Side-chain replacements in a nanobody against an Alcanivorax cupin

The target is a Cupin 2 conserved barrel domain-containing protein from Alcanivorax, possibly just one domain of it.

Target sequence: MALNVTGCSTASHAQHKSAHVTSPDQYRVLLENDQVLVLEMVLEPGESDRPHDHRDETVYFQKGGSLRITLPGGDAMDVTVPDGHVMWHKAWSHQVTNTGSEPVMAIIVEEKP

Starting nanobody: QVQLQESGGGLVQPGGSLRLSCAASGDILIFRKQGWYRQSPGKQRELVATISSSGSTKHVYSVKGRFTISRENAKNAWYLQMNSLKPEDTGVYYCHARDRSLRSSWGQGTQVTVSS

Backbone model:
Amino acid sequence: MALNVTGCSTASHAQHKSAHVTSPDQYRVLLENDQVLVLEMVLEPGESDRPHDHRDETVYFQKGGSLRITLPGGDAMDVTVPDGHVMWHKAWSHQVTNTGSEPVMAIIVEEKP
Amino acid sequence: QVQLQESGGGLVQPGGSLRLSCAASGDILIFRKQGWYRQSPGKQRELVATISSSGSTKHVYSVKGRFTISRENAKNAWYLQMNSLKPEDTGVYYCHARDRSLRSSWGQGTQVTVSS
Repeated sequence: MALNVTGCSTASHAQHKSAHVTSPDQYRVLLENDQVLVLEMVLEPGESDRPHDHRDETVYFQKGGSLRITLPGGDAMDVTVPDGHVMWHKAWSHQVTNTGSEPVMAIIVEEKP
Repeated sequence: QVQLQESGGGLVQPGGSLRLSCAASGDILIFRKQGWYRQSPGKQRELVATISSSGSTKHVYSVKGRFTISRENAKNAWYLQMNSLKPEDTGVYYCHARDRSLRSSWGQGTQVTVSS
């Protein structure tokens, strides 16, 4: 009896799930090369993306607003950012909801290893 | 610049039905998805339902089983059939569409009021 584990691996290690793959309605690729992935994000009022992973990222908010960021395990935080805000965050996973009344728009630059 | 206009809102008693229509001024095949949002008094605008270019639909939990989004590409229109309406469904309903460059088009809104 031969056990075939190809494609049926029991490895529990989470795979990297990029925002533009899991949430193509909210994210699109602007540029990708060996060094960076650059995404555009748009969340309309009340809109949510799906859980996704970021590598180390710089985020420029073309249009700021109020967001609810939900982490793995369900903890959530509310943030408000002004137009033009720039942030950096080490690689993490989350889901984002626009809790404000205006669109939130951002450019995200993810650094590749 | 495709413009969107809602119609079909109005006053209805609890348990009643309404059918909202969104008419687009141009070809809706440019859109990646269409949807409906609503804004209740004192609350933020929220998603109600979406329909993708392939025809897949999603409805938020609070309306699942009661509301149905549909689309007629030949008429450049999409719809929200609202059944078993409740007072908490009261609000301004907006049609929405997003193109492949993530640009949004919004209607002006139509009032839905569910009251005895």

The target site combines strand residues Tyr27, Arg28 and Glu40 to Leu43 with loop residues Pro24 to Gln26, Glu44 to Arg50, and Ser101. Numbering runs sequentially along each chain, without an antibody scheme. Nothing here is measured: all structures and binding effects are computed predictions.

Each mutant is made from, and compared with, the best design so far, which I call the incumbent. At first that is the starting nanobody, which the model cannot place reliably on the target.

The first mutant has phenylalanine in place of Arg32 in the binder's CDR1, and the prediction is probably a worse binder. A flexible cation becomes an aromatic ring, but neither design docks convincingly, so no particular contact explains the drop.

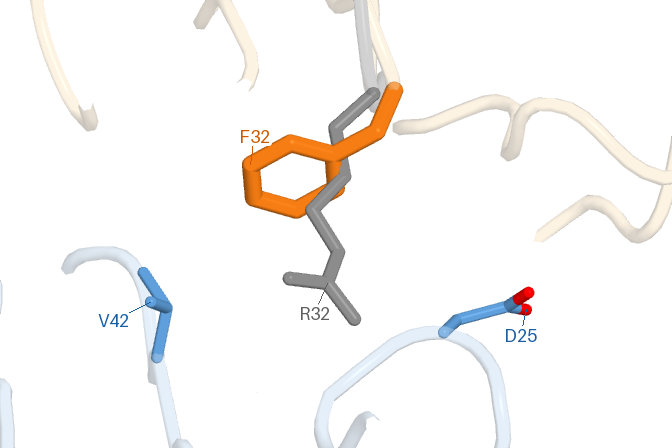
Phenylalanine in place of Arg32 near target Asp25 and Val42, with the old binder laid onto the new pose, the old side chain gray, the new one orange and target residues blue. Throughout, dashed lines are the polar contacts of just the one model drawn; the text counts only contacts that most of the models share.

If the binder gets threonine in place of Ser104 in CDR3, it is predicted to bind less strongly. Threonine keeps the hydroxyl and adds a methyl branch. The placement remains uncertain, and so does the cause.

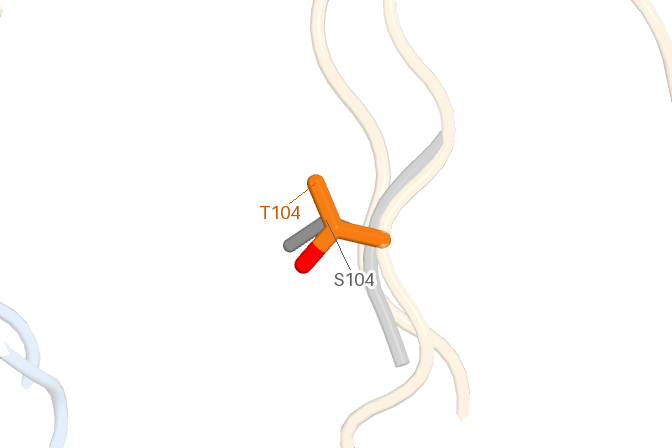
Threonine in place of Ser104, with the old binder laid onto the new pose and no target residue close enough to draw.

Tyrosine in place of Ser101 and glycine in place of Leu102, both in CDR3, make a weaker binder by the model's reckoning. The loop gains a ring and loses a hydrophobic side chain next door. No dependable pose emerges, and the two effects cannot be separated.

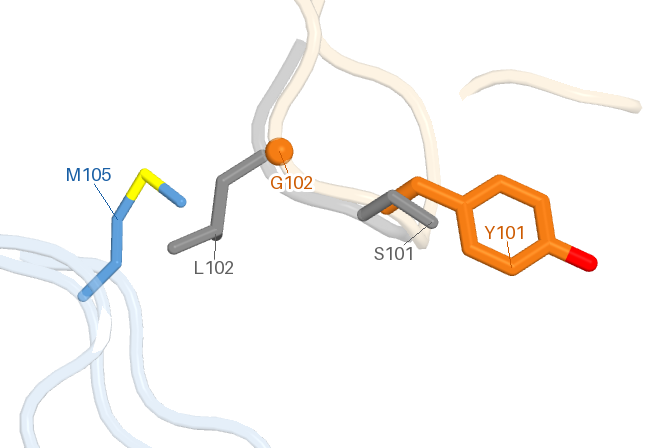
Tyrosine in place of Ser101 and glycine in place of Leu102, with target Met105 drawn and the old binder laid onto the new pose.

Leucine in place of Ser101 is probably a neutral change, as modelled. The leucine does find a position against target Arg28, and its backbone hydrogen-bonds to that residue. These contacts bring no clear gain, so the incumbent stays.

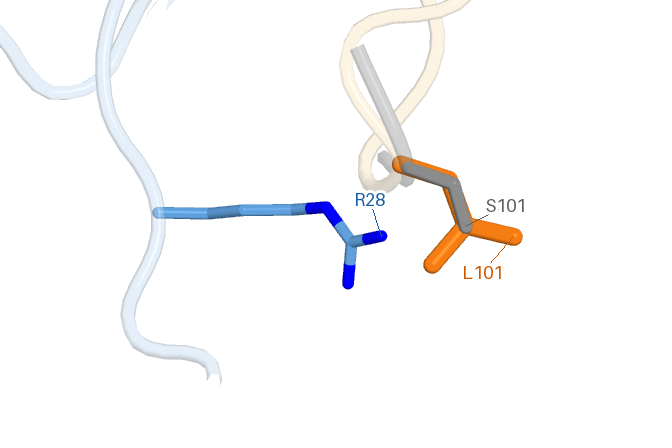
Leucine in place of Ser101, shown with target Arg28.

With glycine in place of Ser104, the binder is expected to hold the target less strongly. Glycine removes a hydroxyl and loosens the backbone. Either might matter, but there is no trustworthy pose to check against.

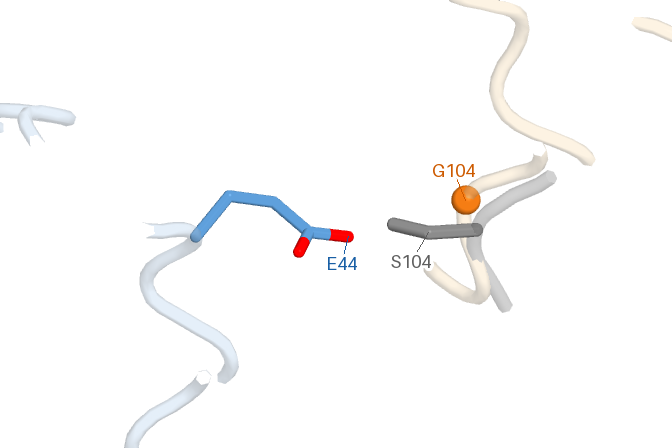
Glycine in place of Ser104, shown with target Glu44.

The model rates the CDR3 mutant with serine in place of Arg100 and tyrosine in place of Ser101 as a stronger binder. A defined pose now appears, with Tyr101 resting against target Arg28 and Ser100 only grazing it. An aromatic ring suits arginine's flat guanidinium group, and removing a nearby positive charge may ease repulsion. Neither replacement is tested alone, so they share the credit, and both go into the new incumbent.

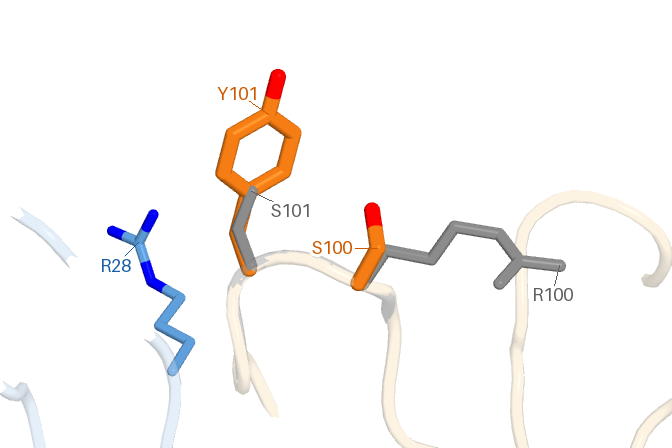
Serine in place of Arg100 and tyrosine in place of Ser101, shown with target Arg28.

Next come asparagine in place of Arg32 and tyrosine in place of Leu102, probably a worse binder according to the model. In the incumbent, Arg32 hydrogen-bonds to the backbone of target Pro24, while Leu102 nestles among target Gln26, Tyr27, Arg28, Glu40 and Val42. The mutant has no settled pose. Asparagine may be too short, tyrosine too bulky, or both.

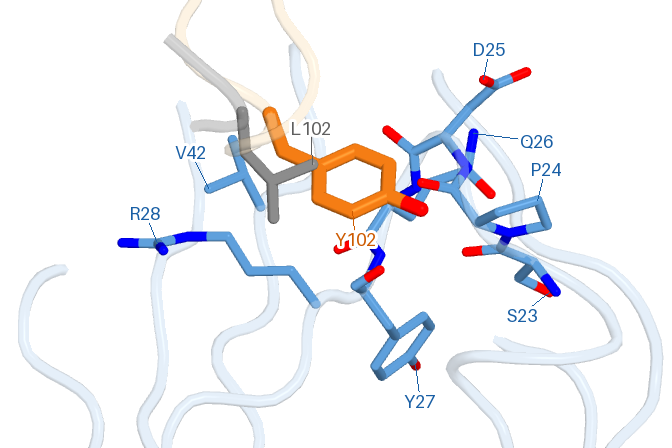
Tyrosine in place of Leu102, laid onto the earlier pose beside target Ser23 to Arg28 and Val42.

Put leucine in place of Tyr101 and glycine in place of Ser104, and predicted binding becomes far weaker. Tyr101 lies against target Arg28 in the incumbent, and Ser104 both touches and hydrogen-bonds to target Glu44. With ring and hydroxyl gone, the docking becomes unreliable. The glycine is a reasonable suspect, having hurt alone in the starting design, but this pair does not isolate it.

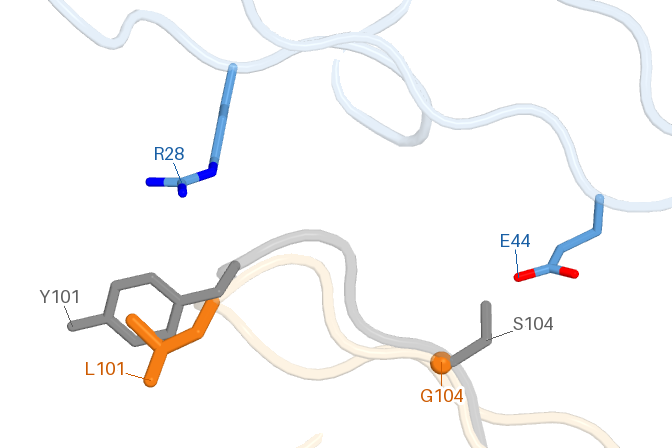
Leucine in place of Tyr101 and glycine in place of Ser104, laid onto the earlier pose with target Arg28 and Glu44.

By the model's reckoning, valine in place of Arg98 in CDR3 makes a far weaker binder. The arginine forms salt bridges with target Glu44 and Glu47 and a hydrogen bond to the backbone of target Asp25. A short hydrocarbon side chain can do none of this, which plausibly explains why the model can no longer place the binder.

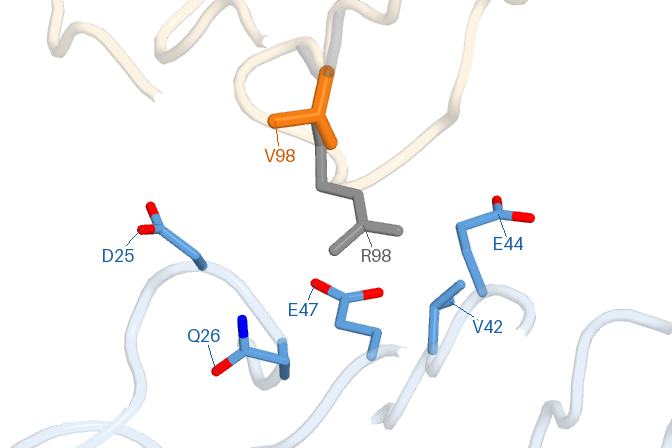
Valine in place of Arg98, laid onto the earlier pose with target Asp25, Gln26, Val42, Glu44 and Glu47.

Histidine in place of Arg98 is probably a much worse binder in the prediction, again without a secure pose. Histidine can hydrogen-bond, but it is shorter than arginine and mostly uncharged at neutral pH. Together with the valine result, this suggests that the target's acidic patch needs reach and positive charge.

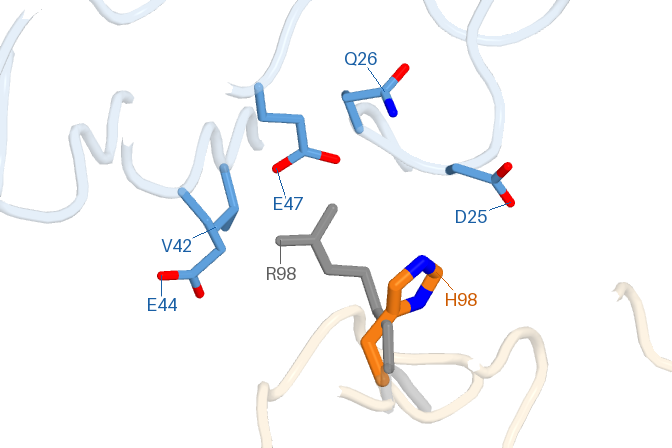
Histidine in place of Arg98, laid onto the earlier pose with target Asp25, Gln26, Val42, Glu44 and Glu47.

If the binder has serine in place of Leu102, it is expected to bind far less strongly. Leucine's broad contact with the target around Tyr27 and Val42 gives way to an uncertain placement. Serine presumably offers too little nonpolar surface to fill that space.

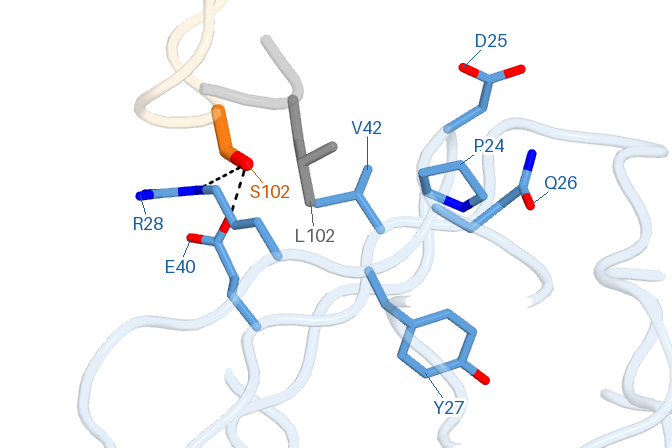
Serine in place of Leu102, shown with target Pro24 to Arg28, Glu40 and Val42.

The model also judges glutamate in place of Leu102 a far weaker binder, with no clear docking. Glutamate is closer to leucine's size, but it would put a partly buried charge near target Glu40. Both single replacements point to a need for hydrophobic packing here.

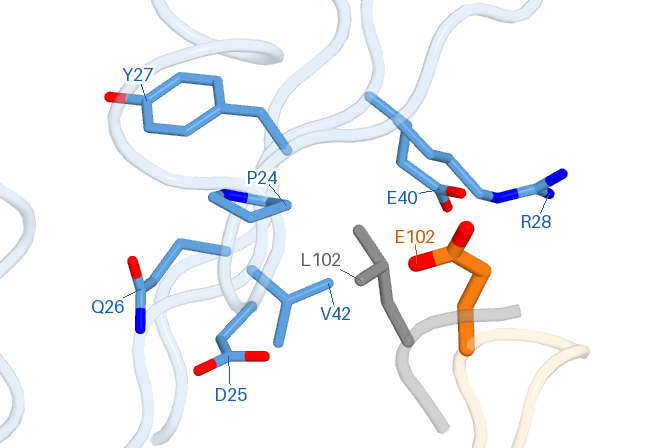
Glutamate in place of Leu102, laid onto the earlier pose with target Pro24 to Arg28, Glu40 and Val42.

Phenylalanine in place of Tyr101 is probably neutral for predicted binding. The ring still leans on target Arg28, and elsewhere the binder's framework Gln44 picks up contact with target Gly100. Tyrosine's hydroxyl therefore seems dispensable, though the incumbent keeps it.

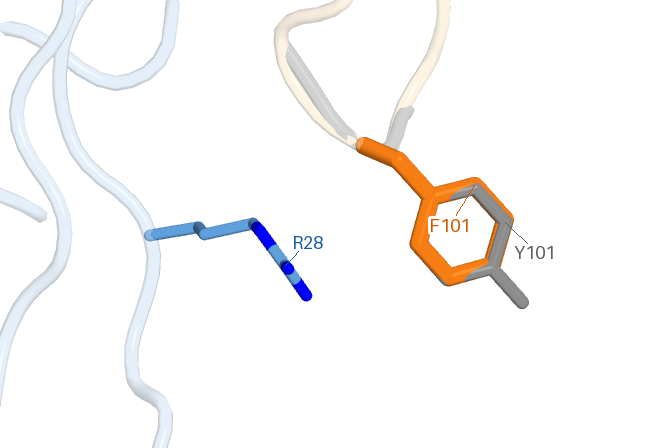
Phenylalanine in place of Tyr101, shown with target Arg28.

Give the binder aspartate in place of Ser54 in CDR2, and it is predicted to bind more strongly. Neither side chain makes a lasting target contact in this comparison. The gains are elsewhere: binder Tyr37 meets target Glu44, and binder Arg98 meets target Val42. The effect may be indirect, since local contacts do not explain it. Asp54 joins the incumbent.

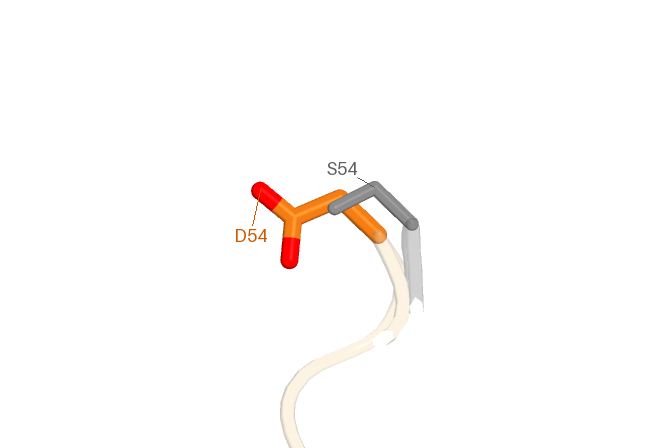
Aspartate in place of Ser54, with no target residue close enough to draw.

By the model's reckoning, asparagine in place of Arg32, this time alone, is a weaker binder. Arginine's hydrogen bond to the backbone of target Pro24 disappears, and asparagine merely brushes target Asp25. Binder Arg103 also ends up near target Arg28, an unfavorable pairing of like charges. Lost reach and added repulsion could both contribute.

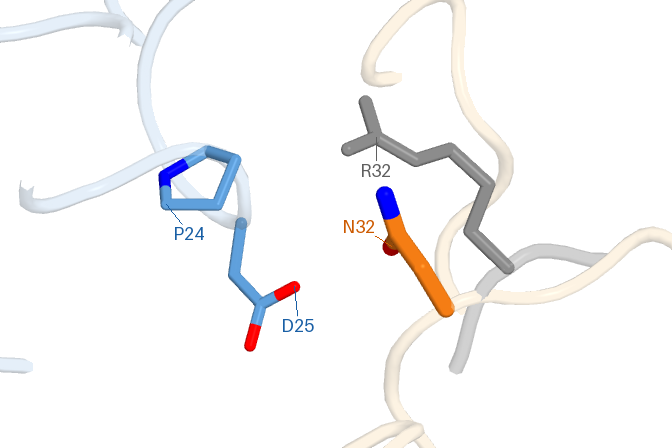
Asparagine in place of Arg32, shown with target Pro24 and Asp25.

Leucine in place of Lys33 in CDR1 is probably a much better binder, going by the model. Lysine touches target Asp25 and forms a salt bridge with target Glu47, whereas leucine keeps only the Asp25 contact. Binder Arg98 also loses its salt bridge to target Glu44.

In exchange, binder Gln44 hydrogen-bonds to target Ser101, binder Leu47 contacts target Gly46, and binder Ser56 hydrogen-bonds to target Arg50. My inference is that the compact nonpolar side chain lets the framework and CDR2 settle more closely, outweighing the lost charge pairs. Leu33 is carried forward.

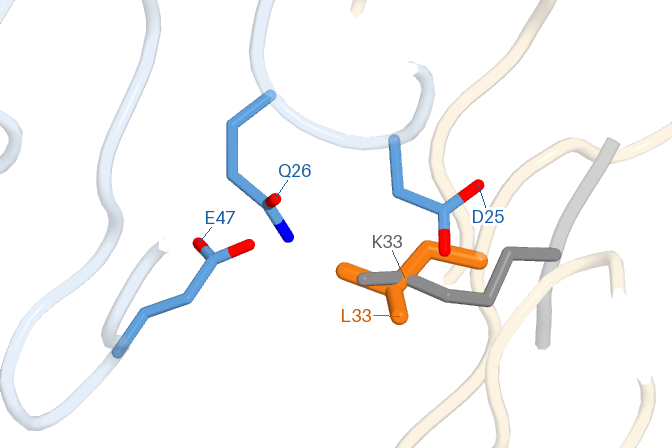
Leucine in place of Lys33, shown with target Asp25, Gln26 and Glu47.

With glutamate in place of Asp54, predicted binding is weaker. In the current incumbent, Asp54 has a salt bridge to target Arg50, but glutamate holds no consistent contact. The hydrogen bonds from binder Ser52 to target Asp25 and from binder Ser56 to target Arg50 go too. The charge is unchanged, so the extra methylene probably upsets the fit of CDR2.

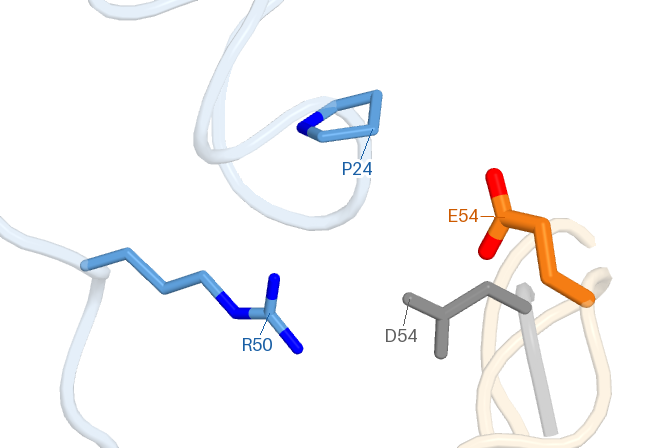
Glutamate in place of Asp54, shown with target Pro24 and Arg50.

The model puts arginine in place of His96 in CDR3 below the incumbent for binding. Histidine only skims target Glu44, while arginine presses against it and forms a salt bridge with target Glu47. Binder Tyr37 gains a hydrogen bond to the backbone of target Pro45, but binder Trp106 loses contact with target Glu44. Crowding may be the cost, though the contacts alone do not account for the decline.

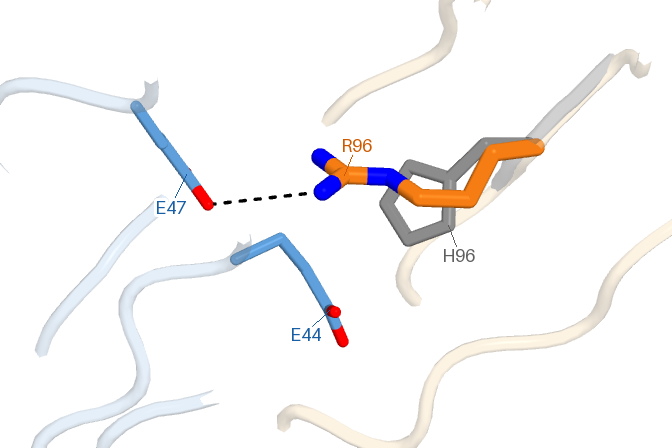
Arginine in place of His96, shown with target Glu44 and Glu47.

The best design overall has leucine in place of Lys33, aspartate in place of Ser54, serine in place of Arg100 and tyrosine in place of Ser101. It is predicted to bind far better than the start, with a confidently modelled interface.

Best sequence: QVQLQESGGGLVQPGGSLRLSCAASGDILIFRLQGWYRQSPGKQRELVATISSDGSTKHVYSVKGRFTISRENAKNAWYLQMNSLKPEDTGVYYCHARDSYLRSSWGQGTQVTVSS

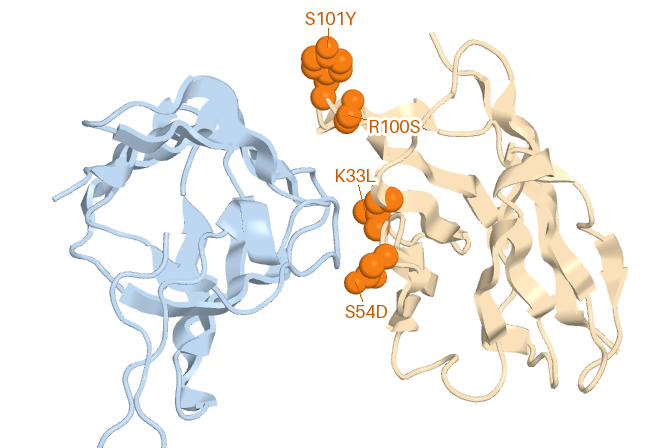
The whole final complex, with the target pale blue, the binder pale orange and side chains that differ from the start as orange spheres.

For this target, the predictions favor a CDR3 with a long cation and a hydrophobic anchor. Binder Arg98 reaches target Glu47, Val42 and the Asp25 backbone, while binder Leu102 sits against target Gln26 to Arg28 and Glu40 to Val42. Binder position 101 suits tyrosine or phenylalanine against target Arg28, with serine beside it at 100, and binder Ser104 supplies a small hydroxyl for target Glu44.

Outside CDR3, they favor leucine at binder position 33 against target Asp25, and arginine at 32, although its contact is not evident in the final model. CDR2 works with short polar side chains: Ser52 and Ser53 for target Asp25, and Asp54 and Ser56 for target Arg50. Framework Tyr37, Gln44, Leu47 and Trp106 extend the interface, but are not varied here.

On the binder, the predictions argue against short uncharged residues at 98, polar or acidic ones at 102, glycine or threonine at 104, and a longer acid at 54. They also discourage adding cations just because the site is acidic, since the designs with Lys33 or Arg96 pair with target Glu47 and still fare worse than their counterparts without that salt bridge.